# Mutating a minibinder against a peptidase C39 domain

The binder covers a patch made of a strand, the loop that follows it and an adjoining helix, where charged side chains mix with tyrosines. The target is a peptidase C39 domain-containing protein from Candidatus Pacearchaeota, and the sequence may represent one domain of it.

Target sequence: MMVQIPYYEQETNYTCGPACMRMVLGSLGIKKSEKQITKLIGTNKIRGTNHRDFLSVVEKYKLRYSVQREATIDELKYFYKNHYKIIVCYFHPTEKIGHYAVVRKLTPTKITLMDPVDGPNKTYSLSYFQKIWSSRKTYNKERSWLMAIRN

Starting binder, 66 residues: MKKEYDIQQINFYKPKTDEWVFIVTIIDEDNPEKPIILKFIVPASMDKKKVKKAIFKYVLKFIASQ

Structure prediction before any mutation:
Amino acid sequence: MMVQIPYYEQETNYTCGPACMRMVLGSLGIKKSEKQITKLIGTNKIRGTNHRDFLSVVEKYKLRYSVQREATIDELKYFYKNHYKIIVCYFHPTEKIGHYAVVRKLTPTKITLMDPVDGPNKTYSLSYFQKIWSSRKTYNKERSWLMAIRN
Amino acid sequence: MKKEYDIQQINFYKPKTDEWVFIVTIIDEDNPEKPIILKFIVPASMDKKKVKKAIFKYVLKFIASQ
């Protein structure tokens, strides 16, 4: 029986990282509030969540993980097919900021995100997602970051 | 029990103006304190994205052969 990823909307305008980690931990049977995760990660109003800050959580709970920067679509598909829960960082085209989301579904042409702002079914074409798969504004493809997590 | 490997990280850095170094960290689930480290040195003139794709493909074959 497949465990569904619980959806959590971010509780503040700077906690998309903690919200994503909360979704991932919940899917693994680890129930924590956004506040508890924010404290573990060190998320703050000024910088939000740095990529490396997630390591404190996965190491505390002894989770298996992979961290990739400048990841390819093939790497993304590999982790998805191998049942990892995946956090990505992308440039949100409406909010105009670097933004974390959890991968809900991948097809050969589309990505569906559990987005802490946009809801549990935010879908992009993969070709468009690849263009915005960066924490930077517009067409920066050099920092396609993901963190893949499993128990 | 089947042996499982995790690709924990593919990191890269430029120690010289003409070289990229890629470091792959692979975790053996049965021996996580002794990671397998693969190192690739390539000319900086090569397309980094294409090199990363090739390394990932190689790593998957490496894992499958274990």
């Amino acid at each position: 029986m497949m465990v569904q990823i619980p959806y959590y909307e971010q509780e503040t305008n700077y906690t998309c990282g903690p919200a994503c980690m909360r979704m991932v931990l919940g899917s693994l049977g680890i129930k924590k509030s956004e506040k508890q995760i924010t404290k573990l990660i060190g998320t703050n109003k000024i910088r939000g969540t740095n990529h490396r800050d997630f390591l404190s959580v996965v190491e505390k709970y002894k989770l298996r993980y992979s961290v990739q920067r400048e990841a390819t679509i093939d790497e993304l598909k590999y982790f998805y097919k191998n049942h990892y829960k995946i956090i990505v960082c992308y440039f949100h085209p409406t909010e105009k900021i670097g933004h974390y989301a959890v991968v809900r579904k991948l097809t050969p042409t589309k990505i569906t995100l559990m987005d802490p702002v946009d809801g549990p079914n935010k879908t992009y074409s993969l070709s468009y997602f690849q263009k915005i798969w960066s924490s930077r504004k517009t067409y920066n493809k050099e920092r396609s970051w993901l963190m893949a997590i499993r128990n | 029990m089947k042996k499982e490997y995790d690709i924990q990280q593919i990191n890269f850095y430029k120690p010289k103006t003409d070289e990229w170094v890629f470091i792959v960290t692979i975790i053996d689930e049965d021996n996580p304190e002794k990671p397998i480290i693969l190192k690739f040195i390539v000319p900086a003139s090569m397309d980094k994205k294409k090199v990363k794709k090739a390394i990932f493909k190689y790593v998957l074959k490496f894992i499958a052969s274990q």

All structures and binding outcomes here are computed predictions, not laboratory measurements. Each mutant is compared with the incumbent, the best design so far, which at first is the starting binder.

## 1. Lys52Tyr

Problem: Lys52, in the binder's helix, rests against target Glu70 and forms a salt bridge with Glu75. How would a version differing only by Lys52Tyr compare in affinity?

Solution: Its predicted affinity is far lower, and it cannot be placed reliably on the target. Tyrosine probably suits this acidic spot poorly, having no positive charge to offer.

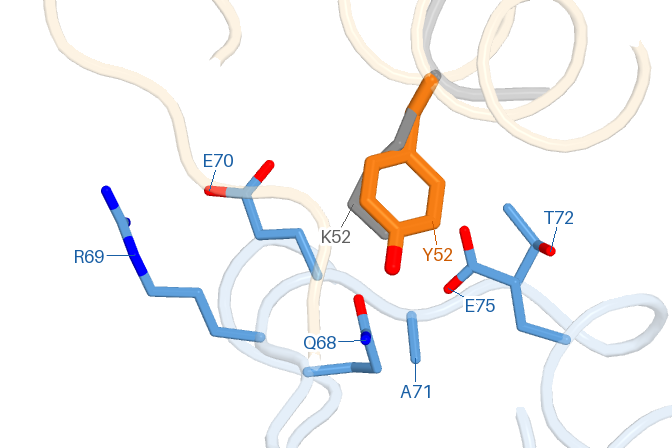
Lys52Tyr overlaid on the incumbent's pose near Glu70 and Glu75, with the old side chain gray, the new one orange and target residues blue. The close-ups each come from a single predicted structure, whose polar contacts are dashed; the text counts only contacts that most of the models share.

## 2. Lys49Glu

Problem: The binder's helix residue Lys49 only grazes target Gln130. Can I order Lys49Glu without worrying about losing binding?

Solution: No, predicted binding drops sharply and the pose becomes uncertain. So faint a contact does not explain this, though an added negative charge may be unwelcome on a helix facing target glutamates.

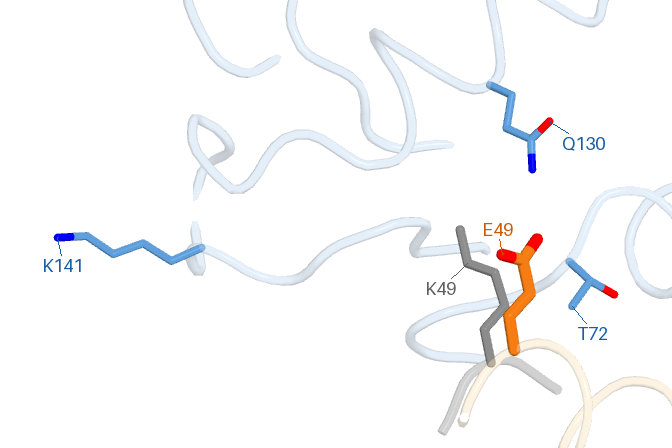
Lys49Glu with target Thr72, Gln130 and Lys141.

## 3. Phe12His

Problem: Phe12, on the binder's first strand, lies against target Arg69 and Glu70, with a backbone hydrogen bond to Arg69. Does Phe12His damage binding?

Solution: It does; predicted binding suffers badly, and no dependable pose emerges. Histidine's smaller, more polar ring may cover the target loop less well.

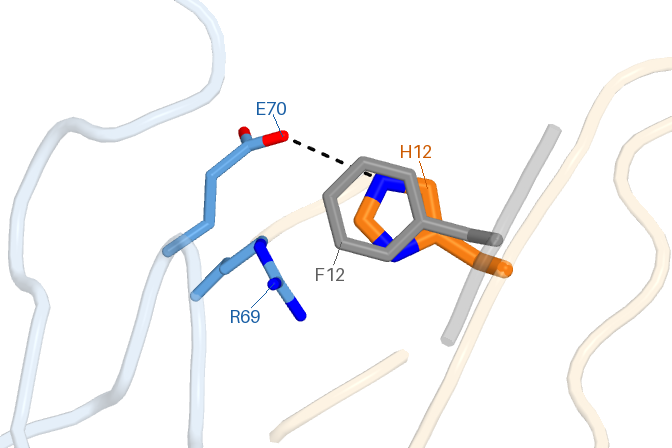
Phe12His with target Arg69 and Glu70.

## 4. Ile63Lys

Problem: Ile63, late in the binder's helix, has no lasting contact with the target. Would Ile63Lys be a gain or a loss for binding?

Solution: A large predicted loss, with the placement in doubt. The contacts offer no explanation; perhaps isoleucine supports the binder's own fold.

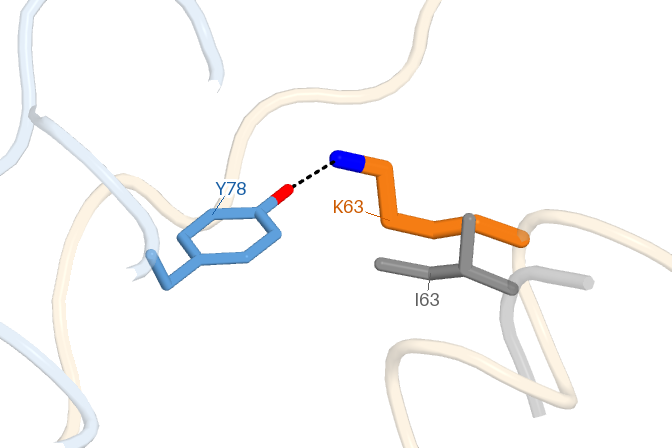
Ile63Lys with target Tyr78.

## 5. Phe12Leu

Problem: The binder's Phe12 covers Arg69 and Glu70 in the target loop. Does the Phe12Leu mutant gain or lose affinity?

Solution: It loses a great deal of predicted affinity and finds no convincing pose. Leucine keeps the hydrophobicity and histidine kept a ring, so the position seems to need both, as a broad nonpolar face.

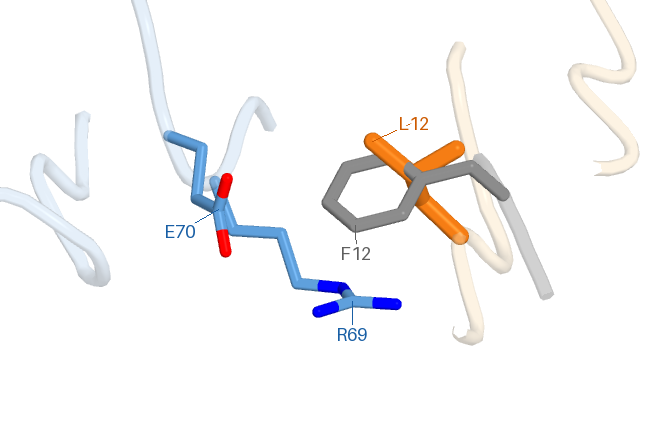
Phe12Leu overlaid on the incumbent's pose beside target Arg69 and Glu70.

## 6. Phe56Gln

Problem: Phe56 in the binder's helix presses against Glu75 and Tyr78 in the target's helix. Imagine a version with only Phe56Gln; how would its affinity compare?

Solution: Modelled affinity is much lower, and the docking is unreliable. A flexible, polar glutamine probably cannot replace the flat nonpolar surface between the helices.

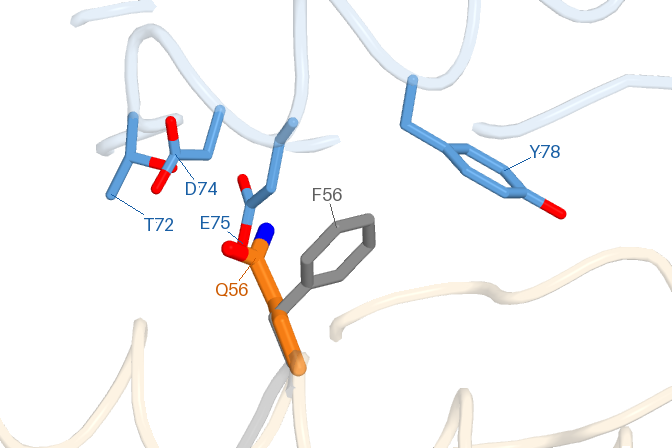
Phe56Gln overlaid on the incumbent's pose near target Asp74, Glu75 and Tyr78.

## 7. Leu60Arg

Problem: Leu60, a turn further along the binder's helix, leans on target Tyr78. Can I order Leu60Arg and expect to keep binding?

Solution: No, computed binding falls steeply, leaving no trustworthy pose. Arginine can stack on aromatic rings, but here its length and charge likely disrupt a compact hydrophobic contact.

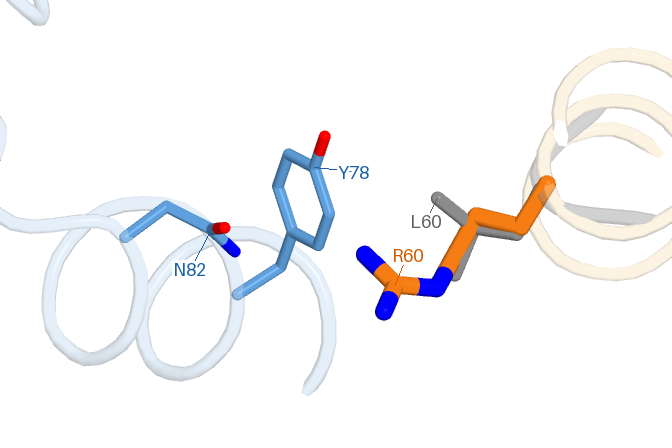
Leu60Arg overlaid on the incumbent's pose near target Tyr78 and Asn82.

## 8. Ile7Phe

Problem: Ile7, on the binder's first strand, hydrogen bonds through its backbone to target Ser66. Does Ile7Phe harm binding?

Solution: It does, severely in the prediction, and the binder's position is unresolved. A backbone bond does not account for this, but the bulkier ring may crowd its surroundings and displace the strand.

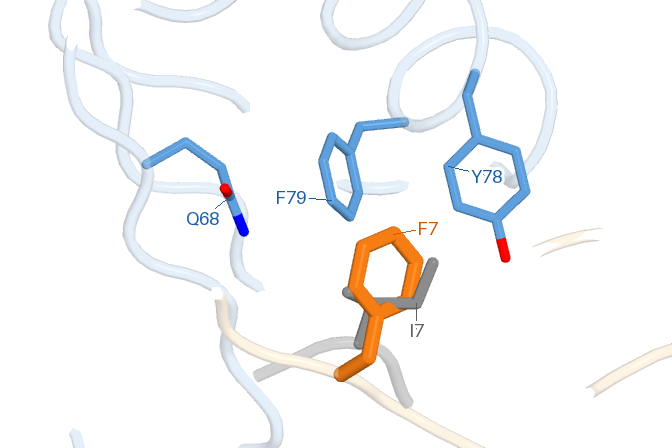
Ile7Phe overlaid on the incumbent's pose near target Gln68, Tyr78 and Phe79.

## 9. Gln8Asn

Problem: The binder's Gln8 lies against target Tyr65 and pairs backbone to backbone with Val67. Would Gln8Asn be a gain or a loss?

Solution: A heavy predicted loss, without a settled pose. Asparagine keeps the amide but is shorter and less suited to strands, so it may both miss Tyr65 and loosen the pairing.

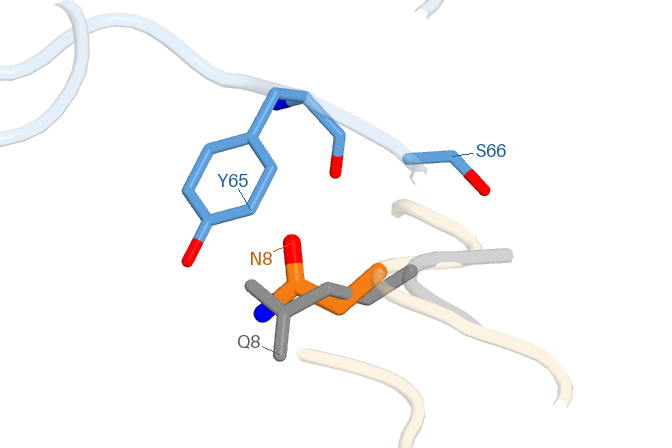
Gln8Asn with target Tyr65 and Ser66.

## 10. Gln9Ser

Problem: Gln9, next along the binder's strand, just brushes target Val67 and Gln68. Does Gln9Ser gain or lose affinity?

Solution: It loses predicted affinity, plainly though less drastically than the earlier mutants, and its pose is doubtful. Those light contacts explain little; serine may leave the strand less well supported.

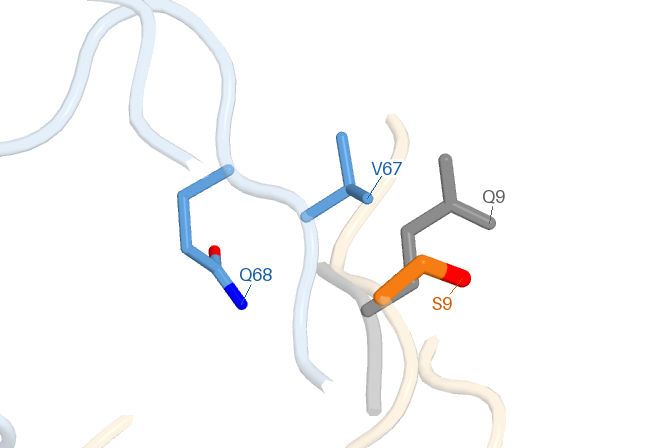
Gln9Ser with target Val67 and Gln68.

## 11. Ile7Val

Problem: The binder's Ile7 makes its backbone hydrogen bond to target Ser66. How would affinity compare if Ile7Val were the only difference?

Solution: Predicted affinity is far lower, and no clear arrangement is found. Valine favors strands and is only one carbon smaller. Since the larger phenylalanine also fares badly, a close fit to isoleucine's shape seems to matter.

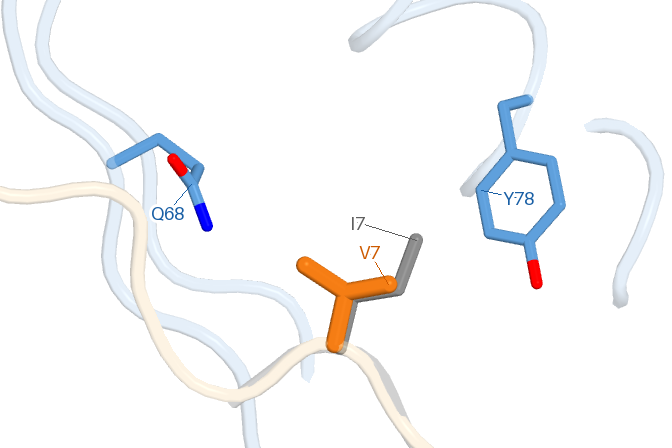
Ile7Val with target Gln68 and Tyr78.

## 12. Lys48Ser

Problem: Lys48 in the binder's helix forms a salt bridge with target Glu70. Can I order Lys48Ser without worrying about binding?

Solution: No, binding is expected to drop, though not drastically, and the placement is uncertain. Short, neutral serine cannot make the salt bridge, which probably helps hold the helix against the loop.

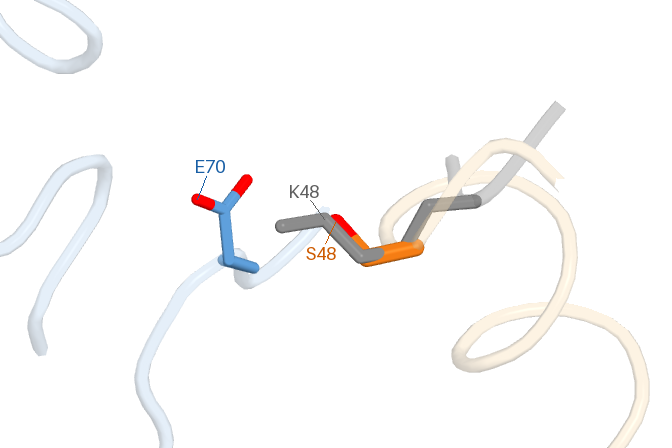
Lys48Ser with target Glu70.

## 13. Leu60His

Problem: The binder's Leu60 sits against the ring of target Tyr78. Does Leu60His damage binding?

Solution: It does; modelled binding suffers greatly, with no reliable pose. Histidine offers a ring but, like arginine, brings polar atoms to what appears to be a nonpolar contact.

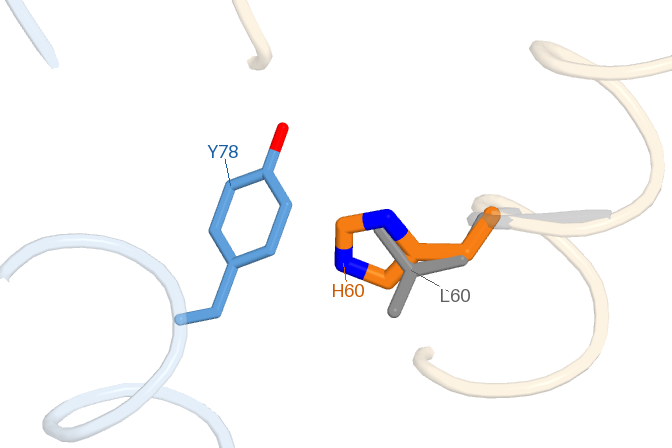
Leu60His overlaid on the incumbent's pose beside target Tyr78.

## 14. Leu60Glu

Problem: Would Leu60Glu, putting an acid where the binder's leucine meets target Tyr78, be a gain or a loss?

Solution: A large predicted loss, and the binder has no well-defined position. Positive, neutral polar and negative replacements all do poorly, pointing to lost hydrophobic contact rather than the sign of the charge.

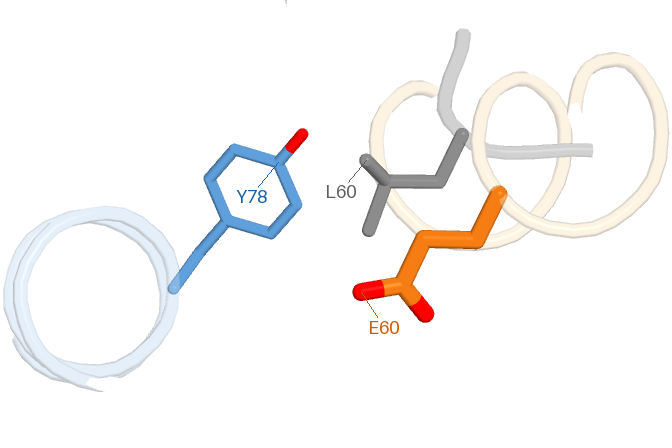
Leu60Glu with target Tyr78.

## 15. Lys52Arg

Problem: The binder's Lys52 touches target Glu70 and pairs its charge with Glu75. Does Lys52Arg gain or lose affinity?

Solution: It gains a great deal of predicted affinity and becomes the incumbent. Arg52 keeps both interactions and adds hydrogen bonds to target Gln68 and to the backbone of Arg69 and Glu70. Its guanidinium group retains the charge that tyrosine lacks and donates hydrogen bonds in more directions than lysine, likely tying the target's loop and helix to the binder together.

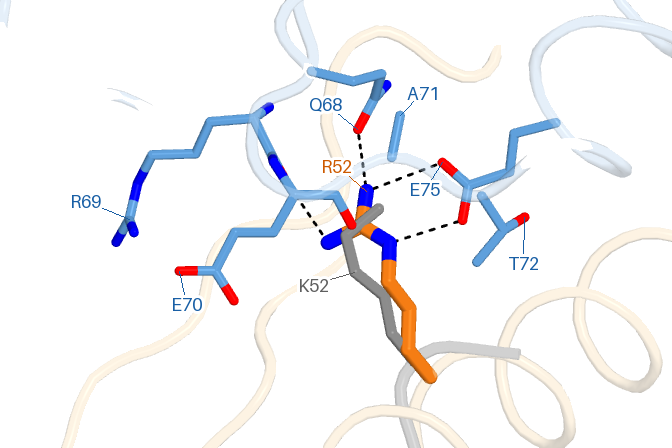
Lys52Arg with target Gln68, Arg69, Glu70 and Glu75.

## 16. Glu29Val

Problem: Glu29, in a binder loop, lies against target Arg64 and forms a salt bridge with it. How would a version differing from the Arg52 incumbent only by Glu29Val compare?

Solution: Its predicted affinity is higher, and it becomes the incumbent, carrying both mutations. Val29 gives up the salt bridge but stays against Arg64. The binder's Glu4 and Asp6 already pair with that arginine, so a nonpolar neighbor may serve better than another acid.

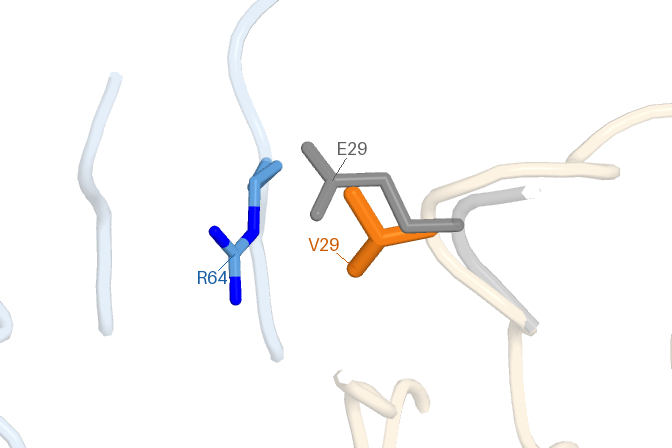
Glu29Val with target Arg64.

## 17. Phe56Tyr

Problem: The binder's Phe56 rests on target Glu75 and Tyr78. Can I order Phe56Tyr on top of Lys52Arg + Glu29Val without losing binding?

Solution: No, predicted binding drops sharply, so the incumbent stays. Tyr56 touches the same residues, and the binder's Asn11 even gains a hydrogen bond to target Arg69, so the contacts do not explain the loss. Together with the glutamine result, it suggests that polar groups are costly here.

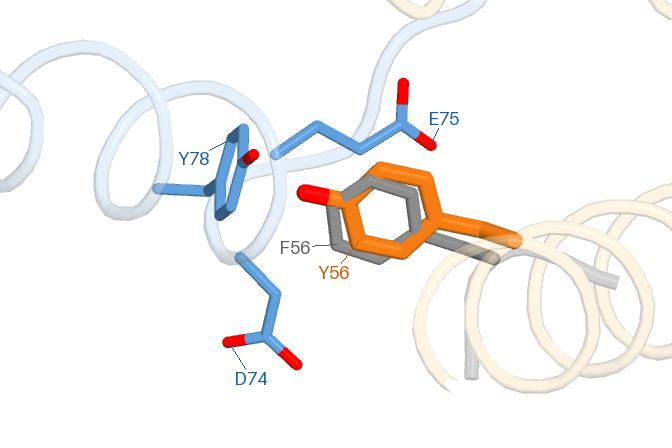
Phe56Tyr with target Asp74, Glu75 and Tyr78.

## The best design

The best design is Lys52Arg + Glu29Val, with a confidently modelled interface and far better predicted binding than the start.

Final sequence: MKKEYDIQQINFYKPKTDEWVFIVTIIDVDNPEKPIILKFIVPASMDKKKVRKAIFKYVLKFIASQ

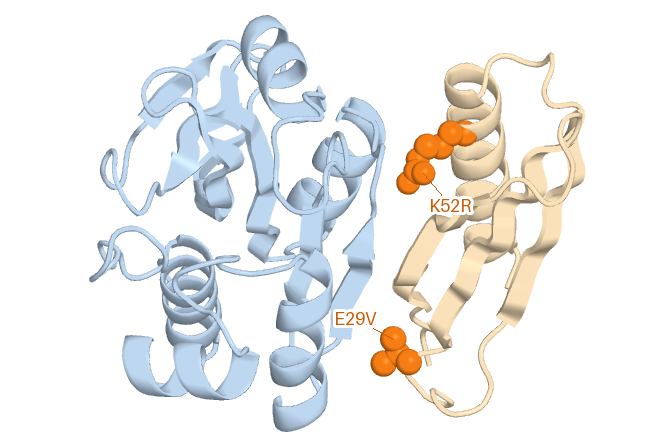
The whole final complex, with the target pale blue, the binder pale orange and the Arg52 and Val29 side chains as orange spheres.

## What this target wants

The predictions favor a binder strand running along target residues 65 to 69, held by backbone hydrogen bonds from Ile7, Gln8, Ile10 and Phe12. Side chains matter there too: isoleucine at 7, which meets target Tyr78 in the final model, glutamine at 8 and 9, and phenylalanine at 12 over the target loop.

On the binder's helix, they favor positive charge facing target Glu70 and Glu75, with lysine at 48 and, above all, arginine at 52. Further along, target Tyr78 is best met by nonpolar Phe56 and Leu60. At target Arg64, valine at binder position 29 is preferred to glutamate, alongside the salt bridges from Glu4 and Asp6, which are never varied.

The predictions argue against polar groups at binder positions 56 and 60, removing the charge at 48 or 52, and resizing side chains on the contact strand. They also discourage an acid at 49 and lysine at 63, even though those positions make little or no contact with the target.